Q: What is the starting design, and how does it sit on its target, a limonene-1,2-epoxide hydrolase domain-containing protein from Pseudomonadota?

Target: MPGPLDEALAFFRESSGSRDDMLSAMERRFTADTRWENVGVATTVGIDQARQFVEGFLGRIPFERCAVVVHHAAAAGNVVLTERSDIFYGPDGQEMLSLRLMGALEMDGPHIVAWRDYFDTSGF

Starting binder: MTQQFKDIIKDGAEILKQHPNASDETKYKLVKQVAIDNGDDGMNPIMMGFLANIVKARAERES

Backbone model:
Amino acid sequence: MPGPLDEALAFFRESSGSRDDMLSAMERRFTADTRWENVGVATTVGIDQARQFVEGFLGRIPFERCAVVVHHAAAAGNVVLTERSDIFYGPDGQEMLSLRLMGALEMDGPHIVAWRDYFDTSGF
Amino acid sequence: MTQQFKDIIKDGAEILKQHPNASDETKYKLVKQVAIDNGDDGMNPIMMGFLANIVKARAERES
Repeated sequence: MPGPLDEALAFFRESSGSRDDMLSAMERRFTADTRWENVGVATTVGIDQARQFVEGFLGRIPFERCAVVVHHAAAAGNVVLTERSDIFYGPDGQEMLSLRLMGALEMDGPHIVAWRDYFDTSGF
Repeated sequence: MTQQFKDIIKDGAEILKQHPNASDETKYKLVKQVAIDNGDDGMNPIMMGFLANIVKARAERES
């Protein structure tokens, strides 16, 4: 059975790509109670609220794909800590938005119970 | 990020700087009106919350 680190890394691989790839990965990994926090910005509970956030935010960015680059990751029990870059590319391959972030994922087997991303919002 | 979205954030921050003591609900409504005035009247409630928080943070940094 894959451990928490492997499951979290798999999630980020699955979520890399189109908006549909991101949402499909979240549908597979979120439970009805998953708390997803973009710290200082928004908190969603469950997939329906997460979908609304993704569609609202990413619908204002005409990106074709997102590359989720995991720079470092480590697990402490069921908690996985990551340093990542989420890079959004447009139809012509131009970088439209890049977020450097630290995240904490609380895993329960293949599922995400809680996910907190910390990133600098001063560029907004 | 589209120029429209950048303009909403910029204009929203200017408006919120004029209302520093407004409640969070009032600030949300002010930012929503700025979005509408910029031609974006279809934001869902979760996105509106996200936008309002970004705009509030920017207004505070610039105050």

A: It is a 63-residue minibinder whose third helix lays Ile46, Met47, Phe50 and Ile54 across a hydrophobic surface that includes target Val41, Phe53, Phe57 and Phe124. Binder Phe5, Asp40 and Met43 gather around target Arg60. All structures and binding outcomes here are computed, not measured.

Q: What does Met1Tyr do to the binder?

A: Met1, at the chain's tip, rests against target Phe124. The mutant is predicted to bind more weakly. It has no reliable pose, but a rigid ring may fit here less easily than methionine.

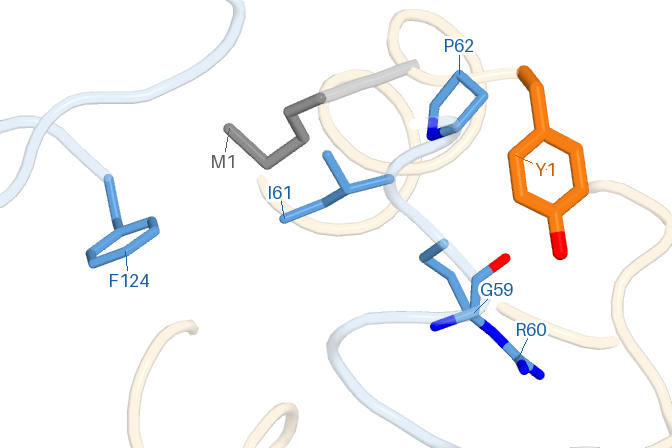
Met1Tyr overlaid on the parent's pose, with the old side chain gray, the new one orange, and target Gly59, Arg60, Ile61, Pro62 and Phe124 blue. These views use one predicted model apiece and draw its polar contacts as dashes; the text follows the consensus of the predictions, so the two can differ.

Q: And Asn53Gln?

A: Asn53, in helix 3, touches target Val41 and hydrogen-bonds to its backbone. Predicted binding is much weaker, and the placement is uncertain. The extra methylene may push the amide out of bonding position.

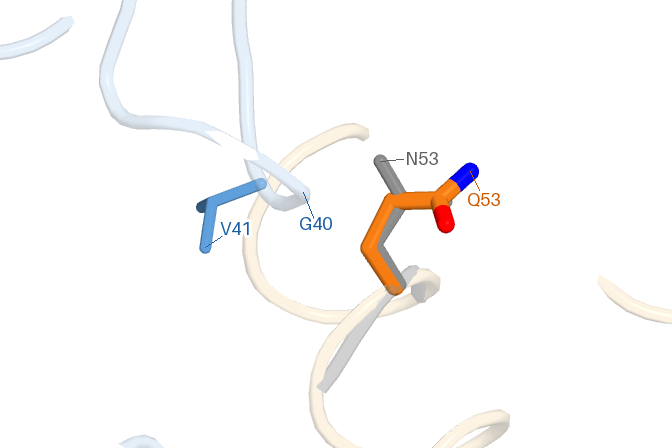
Asn53Gln overlaid on the parent's pose, beside target Gly40 and Val41.

Q: What about Ile36Lys?

A: Ile36, in helix 2, has no steady target contact. The mutant underperforms in silico and finds no dependable pose. Interface contacts do not explain this; lysine might disturb the binder's own packing.

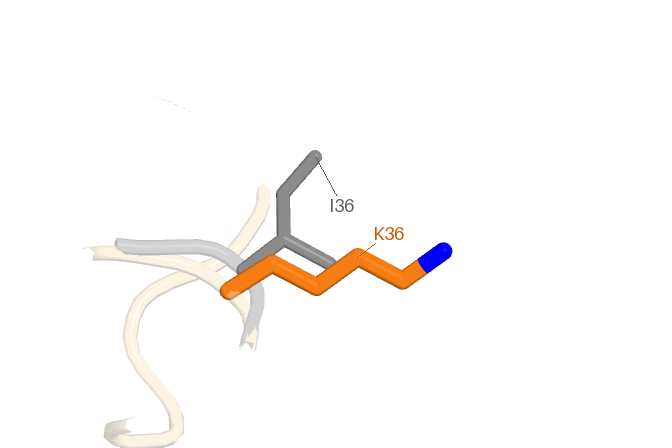
Ile36Lys, with no target residue close enough to draw.

Q: How does Asp40Thr fare?

A: Asp40 forms a salt bridge from a binder loop to target Arg60. The mutation is strongly disfavored by the calculation. No clear pose emerges, plausibly because neutral threonine cannot replace the charge pair.

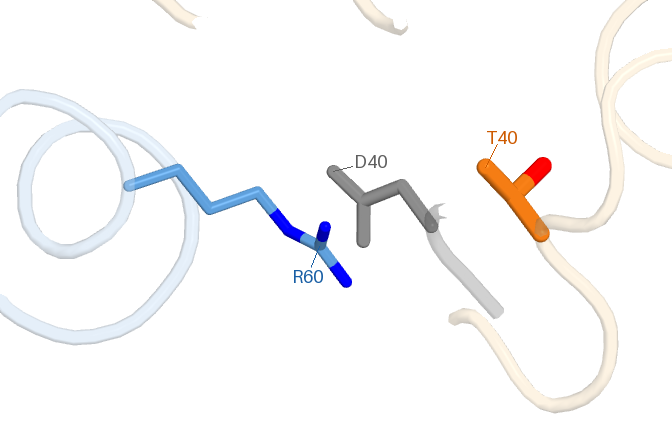
Asp40Thr with target Arg60.

Q: And Arg58Met?

A: Arg58, in helix 3, only grazes target Phe124. This mutant is far less likely to bind, by the model, which cannot place it reliably. So faint a contact leaves the loss unexplained.

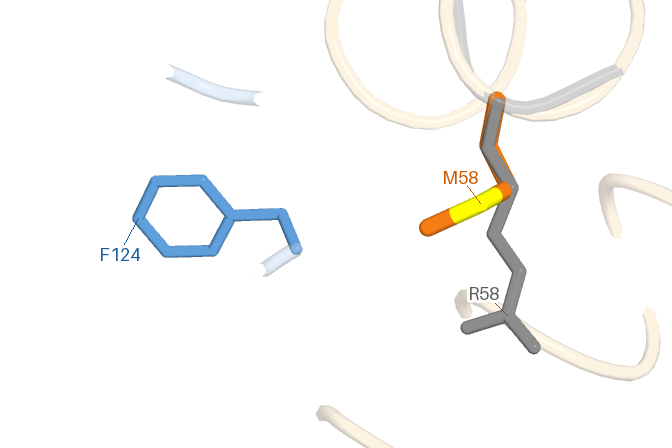
Arg58Met overlaid on the parent's pose, near target Phe124.

Q: What happens with Met47Phe?

A: Met47 lies against Gly56 and Phe57 on a target helix. The mutant is predicted to bind much more tightly and becomes the parent sequence. Phe47 keeps both contacts and reaches target Arg60; its ring probably covers the space left by glycine's missing side chain.

Elsewhere, binder Met1 gains a backbone hydrogen bond with target Met96, binder Phe5 meets target Ile61, and binder Asp41 forms a salt bridge with target Arg60. Binder Met43 stops packing against that arginine, and binder Arg61 loses its hydrogen bond to target Ser122.

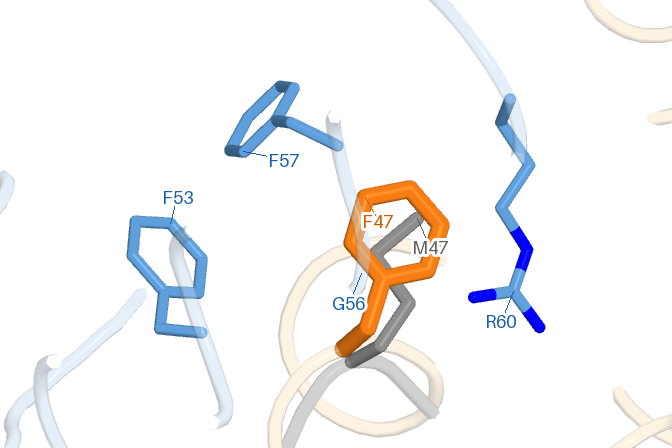
Met47Phe with target Phe53, Gly56, Phe57 and Arg60.

Q: What does Met1Ile do on this parent?

A: Met1 now contacts target Met96 and Phe124. Predicted binding is about the same, so methionine stays. Isoleucine preserves both contacts, presumably because the Met96 bond uses only backbone and either aliphatic side chain can meet the ring.

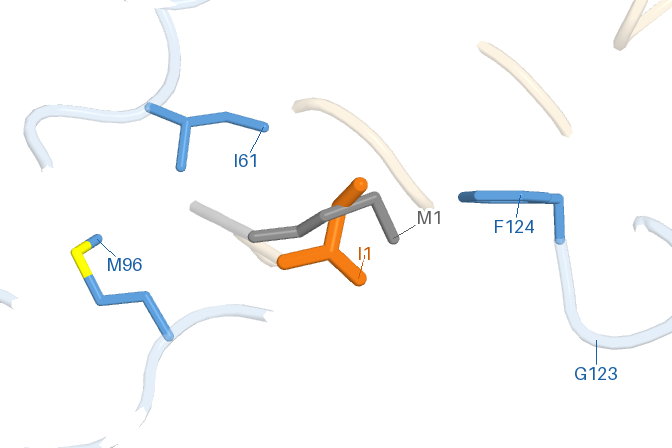
Met1Ile with target Ile61, Met96, Gly123 and Phe124.

Q: And Arg61Leu?

A: Binder Arg61, late in helix 3, leans on target Ser122 and hydrogen-bonds to the backbone of target Phe124. Predicted binding is weaker. Leucine only brushes Ser122, and its side chain cannot make that bond, a likely cause. Binder Arg58 bonds to Phe124 instead, while binder Phe5 loses target Ile61.

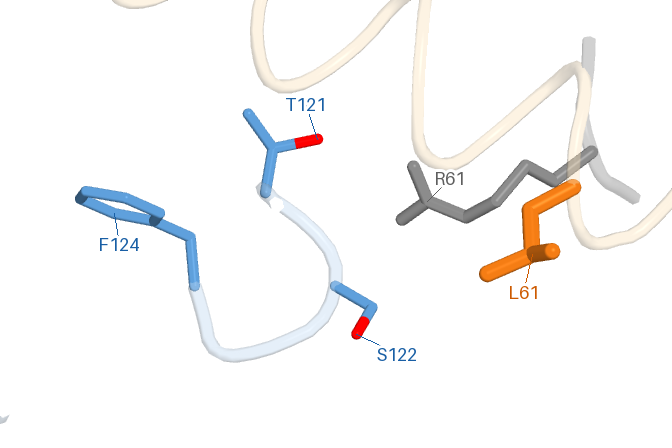
Arg61Leu with target Thr121, Ser122 and Phe124.

Q: What about Phe47Val?

A: Phe47 covers target Gly56, Phe57 and Arg60. The mutant underperforms badly in silico, with no trustworthy pose. Valine is probably too short to span this patch, and it is less suited to helices.

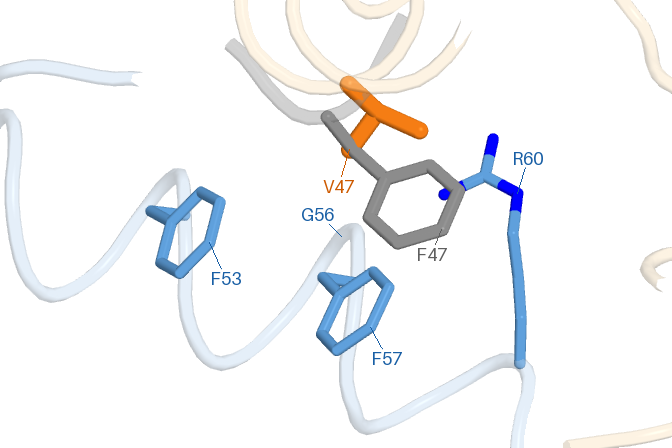
Phe47Val with target Phe53, Gly56, Phe57 and Arg60.

Q: How does Ile46Asn compare?

A: Ile46 nestles against target Gln49, Gln52 and Phe53. The mutation is disfavored by the calculation. Asparagine retains only Phe53, suggesting that a larger, nonpolar side chain fills this site better.

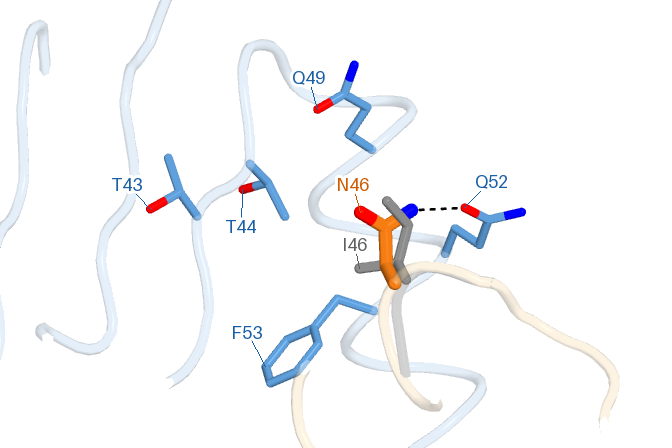
Ile46Asn with target Thr43, Thr44, Gln49, Gln52 and Phe53.

Q: And Asn53Leu?

A: Asn53 still bonds to the backbone of target Val41. The mutant is predicted to bind much more weakly, and its pose is unresolved. Leucine has similar size but no amide; together with the glutamine result, this suggests that both polarity and reach matter.

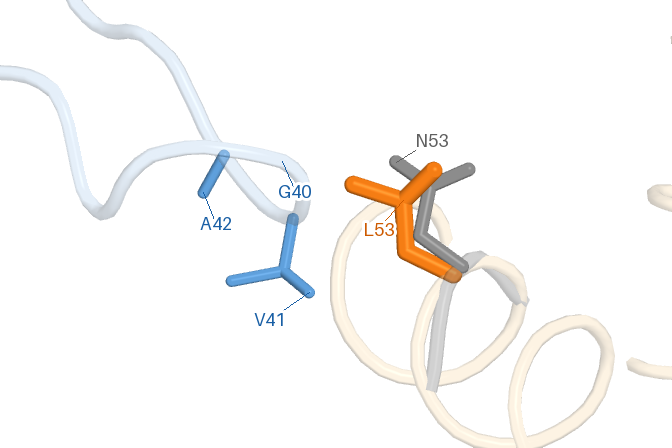
Asn53Leu overlaid on the parent's pose, beside target Gly40, Val41 and Ala42.

Q: What does Pro45Thr do?

A: Pro45 opens helix 3 and lightly touches target Gln52. Predicted binding is far weaker, with no settled placement. That marginal contact explains little; threonine may suit the helix's first turn poorly.

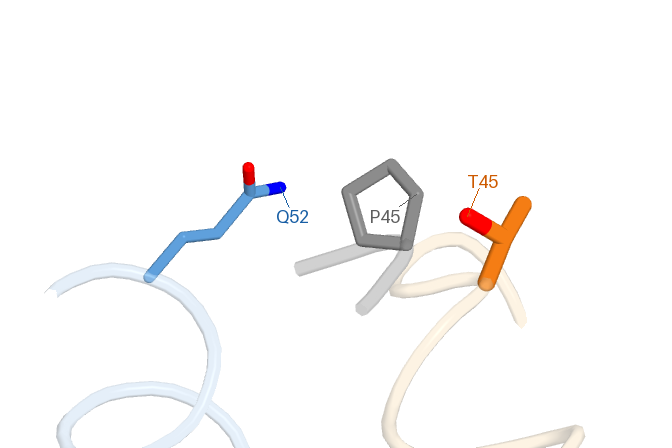
Pro45Thr with target Gln52.

Q: How does Arg58Met behave with Phe47 in place?

A: Arg58 still just skims target Phe124. The mutation is again strongly disfavored by the calculation and yields no reliable pose. Arginine's charge, or a role within the binder, may matter more than its contacts show.

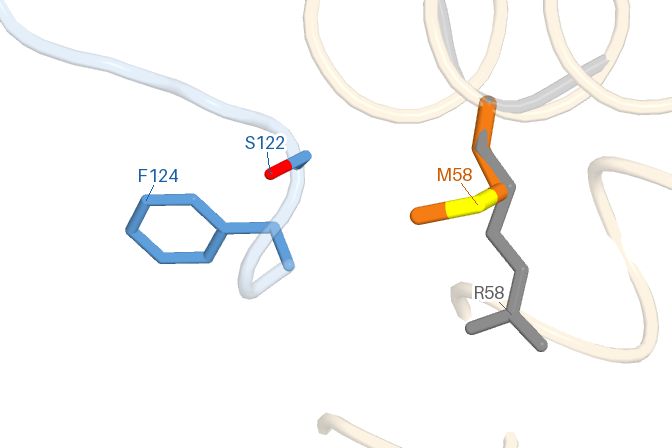
Arg58Met overlaid on the parent's pose, near target Ser122 and Phe124.

Q: And Ile46Phe?

A: Ile46 sits among target Gln49, Gln52 and Phe53. The mutant performs about equally in silico, and the parent sequence stays. Phenylalanine touches the same residues, so the site appears to accept either hydrophobic shape.

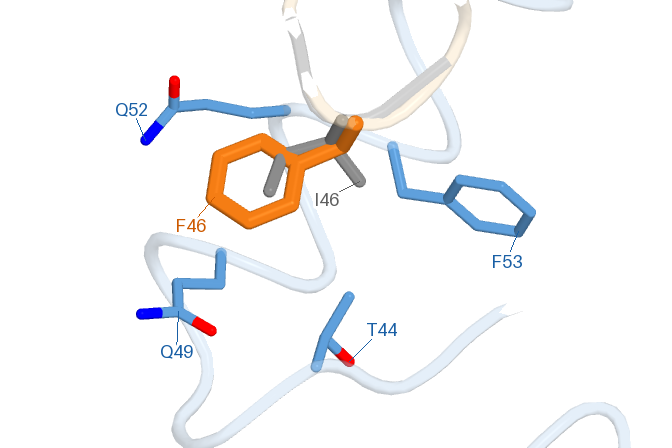
Ile46Phe with target Thr44, Gln49, Gln52 and Phe53.

Q: What about Gly49Arg?

A: Gly49, in helix 3, scarcely reaches target Val41. Predicted binding is essentially unchanged, so glycine remains. Arginine makes the same glancing contact and probably points toward solvent.

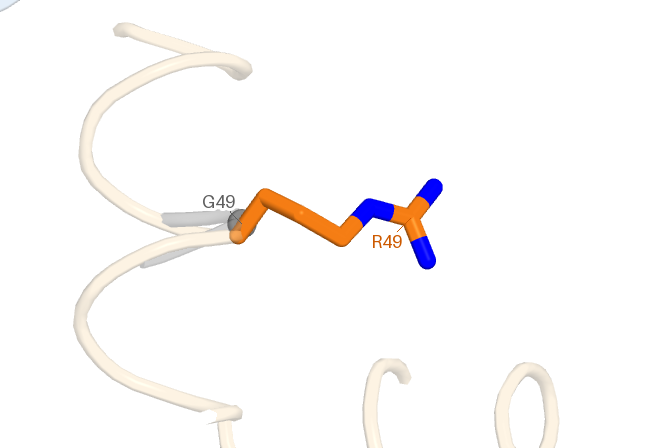
Gly49Arg, with no target residue near enough to show.

Q: What happens with Arg61Pro?

A: Binder Arg61 engages target Ser122 and Phe124. The mutant is less likely to bind, by the model. Proline makes no lasting target contact and may fray the helix. Binder Arg58 gains bonds to the backbones of both target residues, and binder Phe50 reaches Phe124, apparently without making up the loss.

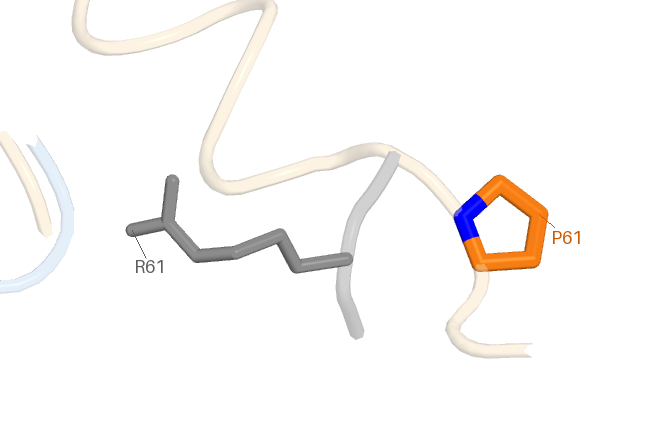
Arg61Pro, with the parent overlaid on the mutant's pose and no target residue close enough to draw.

Q: And Pro45Asp?

A: Pro45 has only its light touch on target Gln52. This mutant outperforms in silico and becomes the parent sequence. Aspartate touches Gln52 just as faintly, so contacts do not explain the gain. Its negative charge, which threonine lacks, may stabilize the helix's amino end.

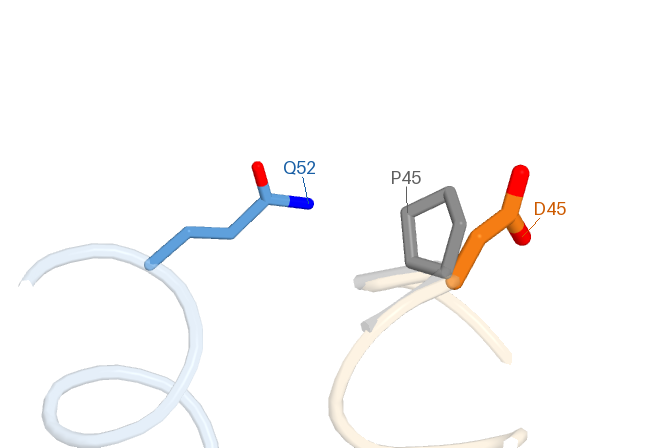
Pro45Asp with target Gln52.

Q: How does Met43Ile fare?

A: Met43, in the loop before helix 3, now hydrogen-bonds through its backbone to target Arg60. Predicted binding is stronger, and the mutation is kept. Ile43 packs against Arg60 instead, and its branched side chain may steady the loop.

Binder Thr2 gains a backbone hydrogen bond with that arginine, while binder Met1 and Phe47 reach target Ile61 and Phe53, respectively. Binder Asp41 loses its salt bridge to Arg60; binder Asp40 keeps its own but loses its packing there.

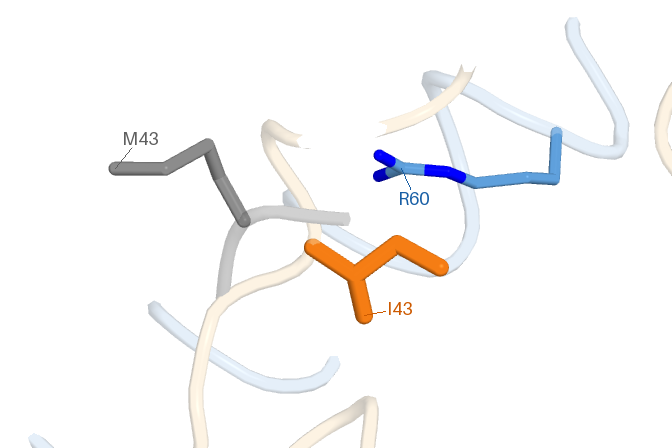
Met43Ile with target Arg60.

Q: Which design is best overall?

A: The one carrying Met43Ile, Pro45Asp and Met47Phe. It is predicted to bind much more tightly than the start, with a confidently modelled interface.

Final binder: MTQQFKDIIKDGAEILKQHPNASDETKYKLVKQVAIDNGDDGINDIFMGFLANIVKARAERES

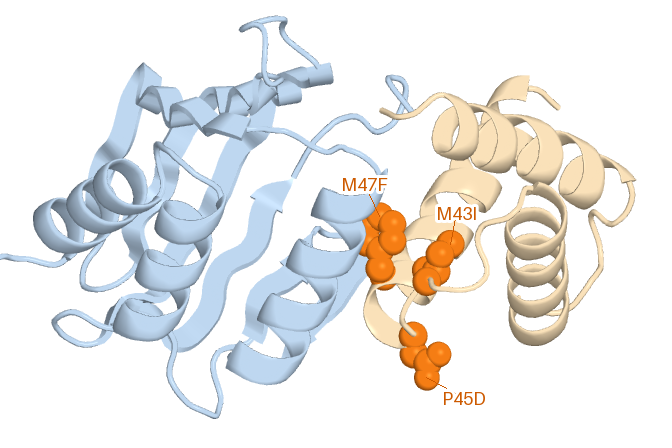
The final complex, with the target pale blue, the binder pale orange, and side chains that differ from the start as orange spheres.

Q: What does this target want from a binder?

A: The predictions favor a hydrophobic helix face. That means phenylalanine at binder position 47 over target Gly56 and Phe57, isoleucine or phenylalanine at 46, and the unvaried binder Phe50 and Ile54 against target Val41 and Phe124. Around target Arg60, they favor an acidic residue at binder position 40 and isoleucine at 43.

They also favor binder Asn53 and Arg61 for bonding to the target's backbone, and binder Asp45 and Arg58 despite their faint contacts. In the binder, they argue against tyrosine at 1, lysine at 36, threonine at 40 or 45, a small polar residue at 46, a short one at 47, a longer or nonpolar one at 53, and nonpolar replacements for Arg58 or Arg61.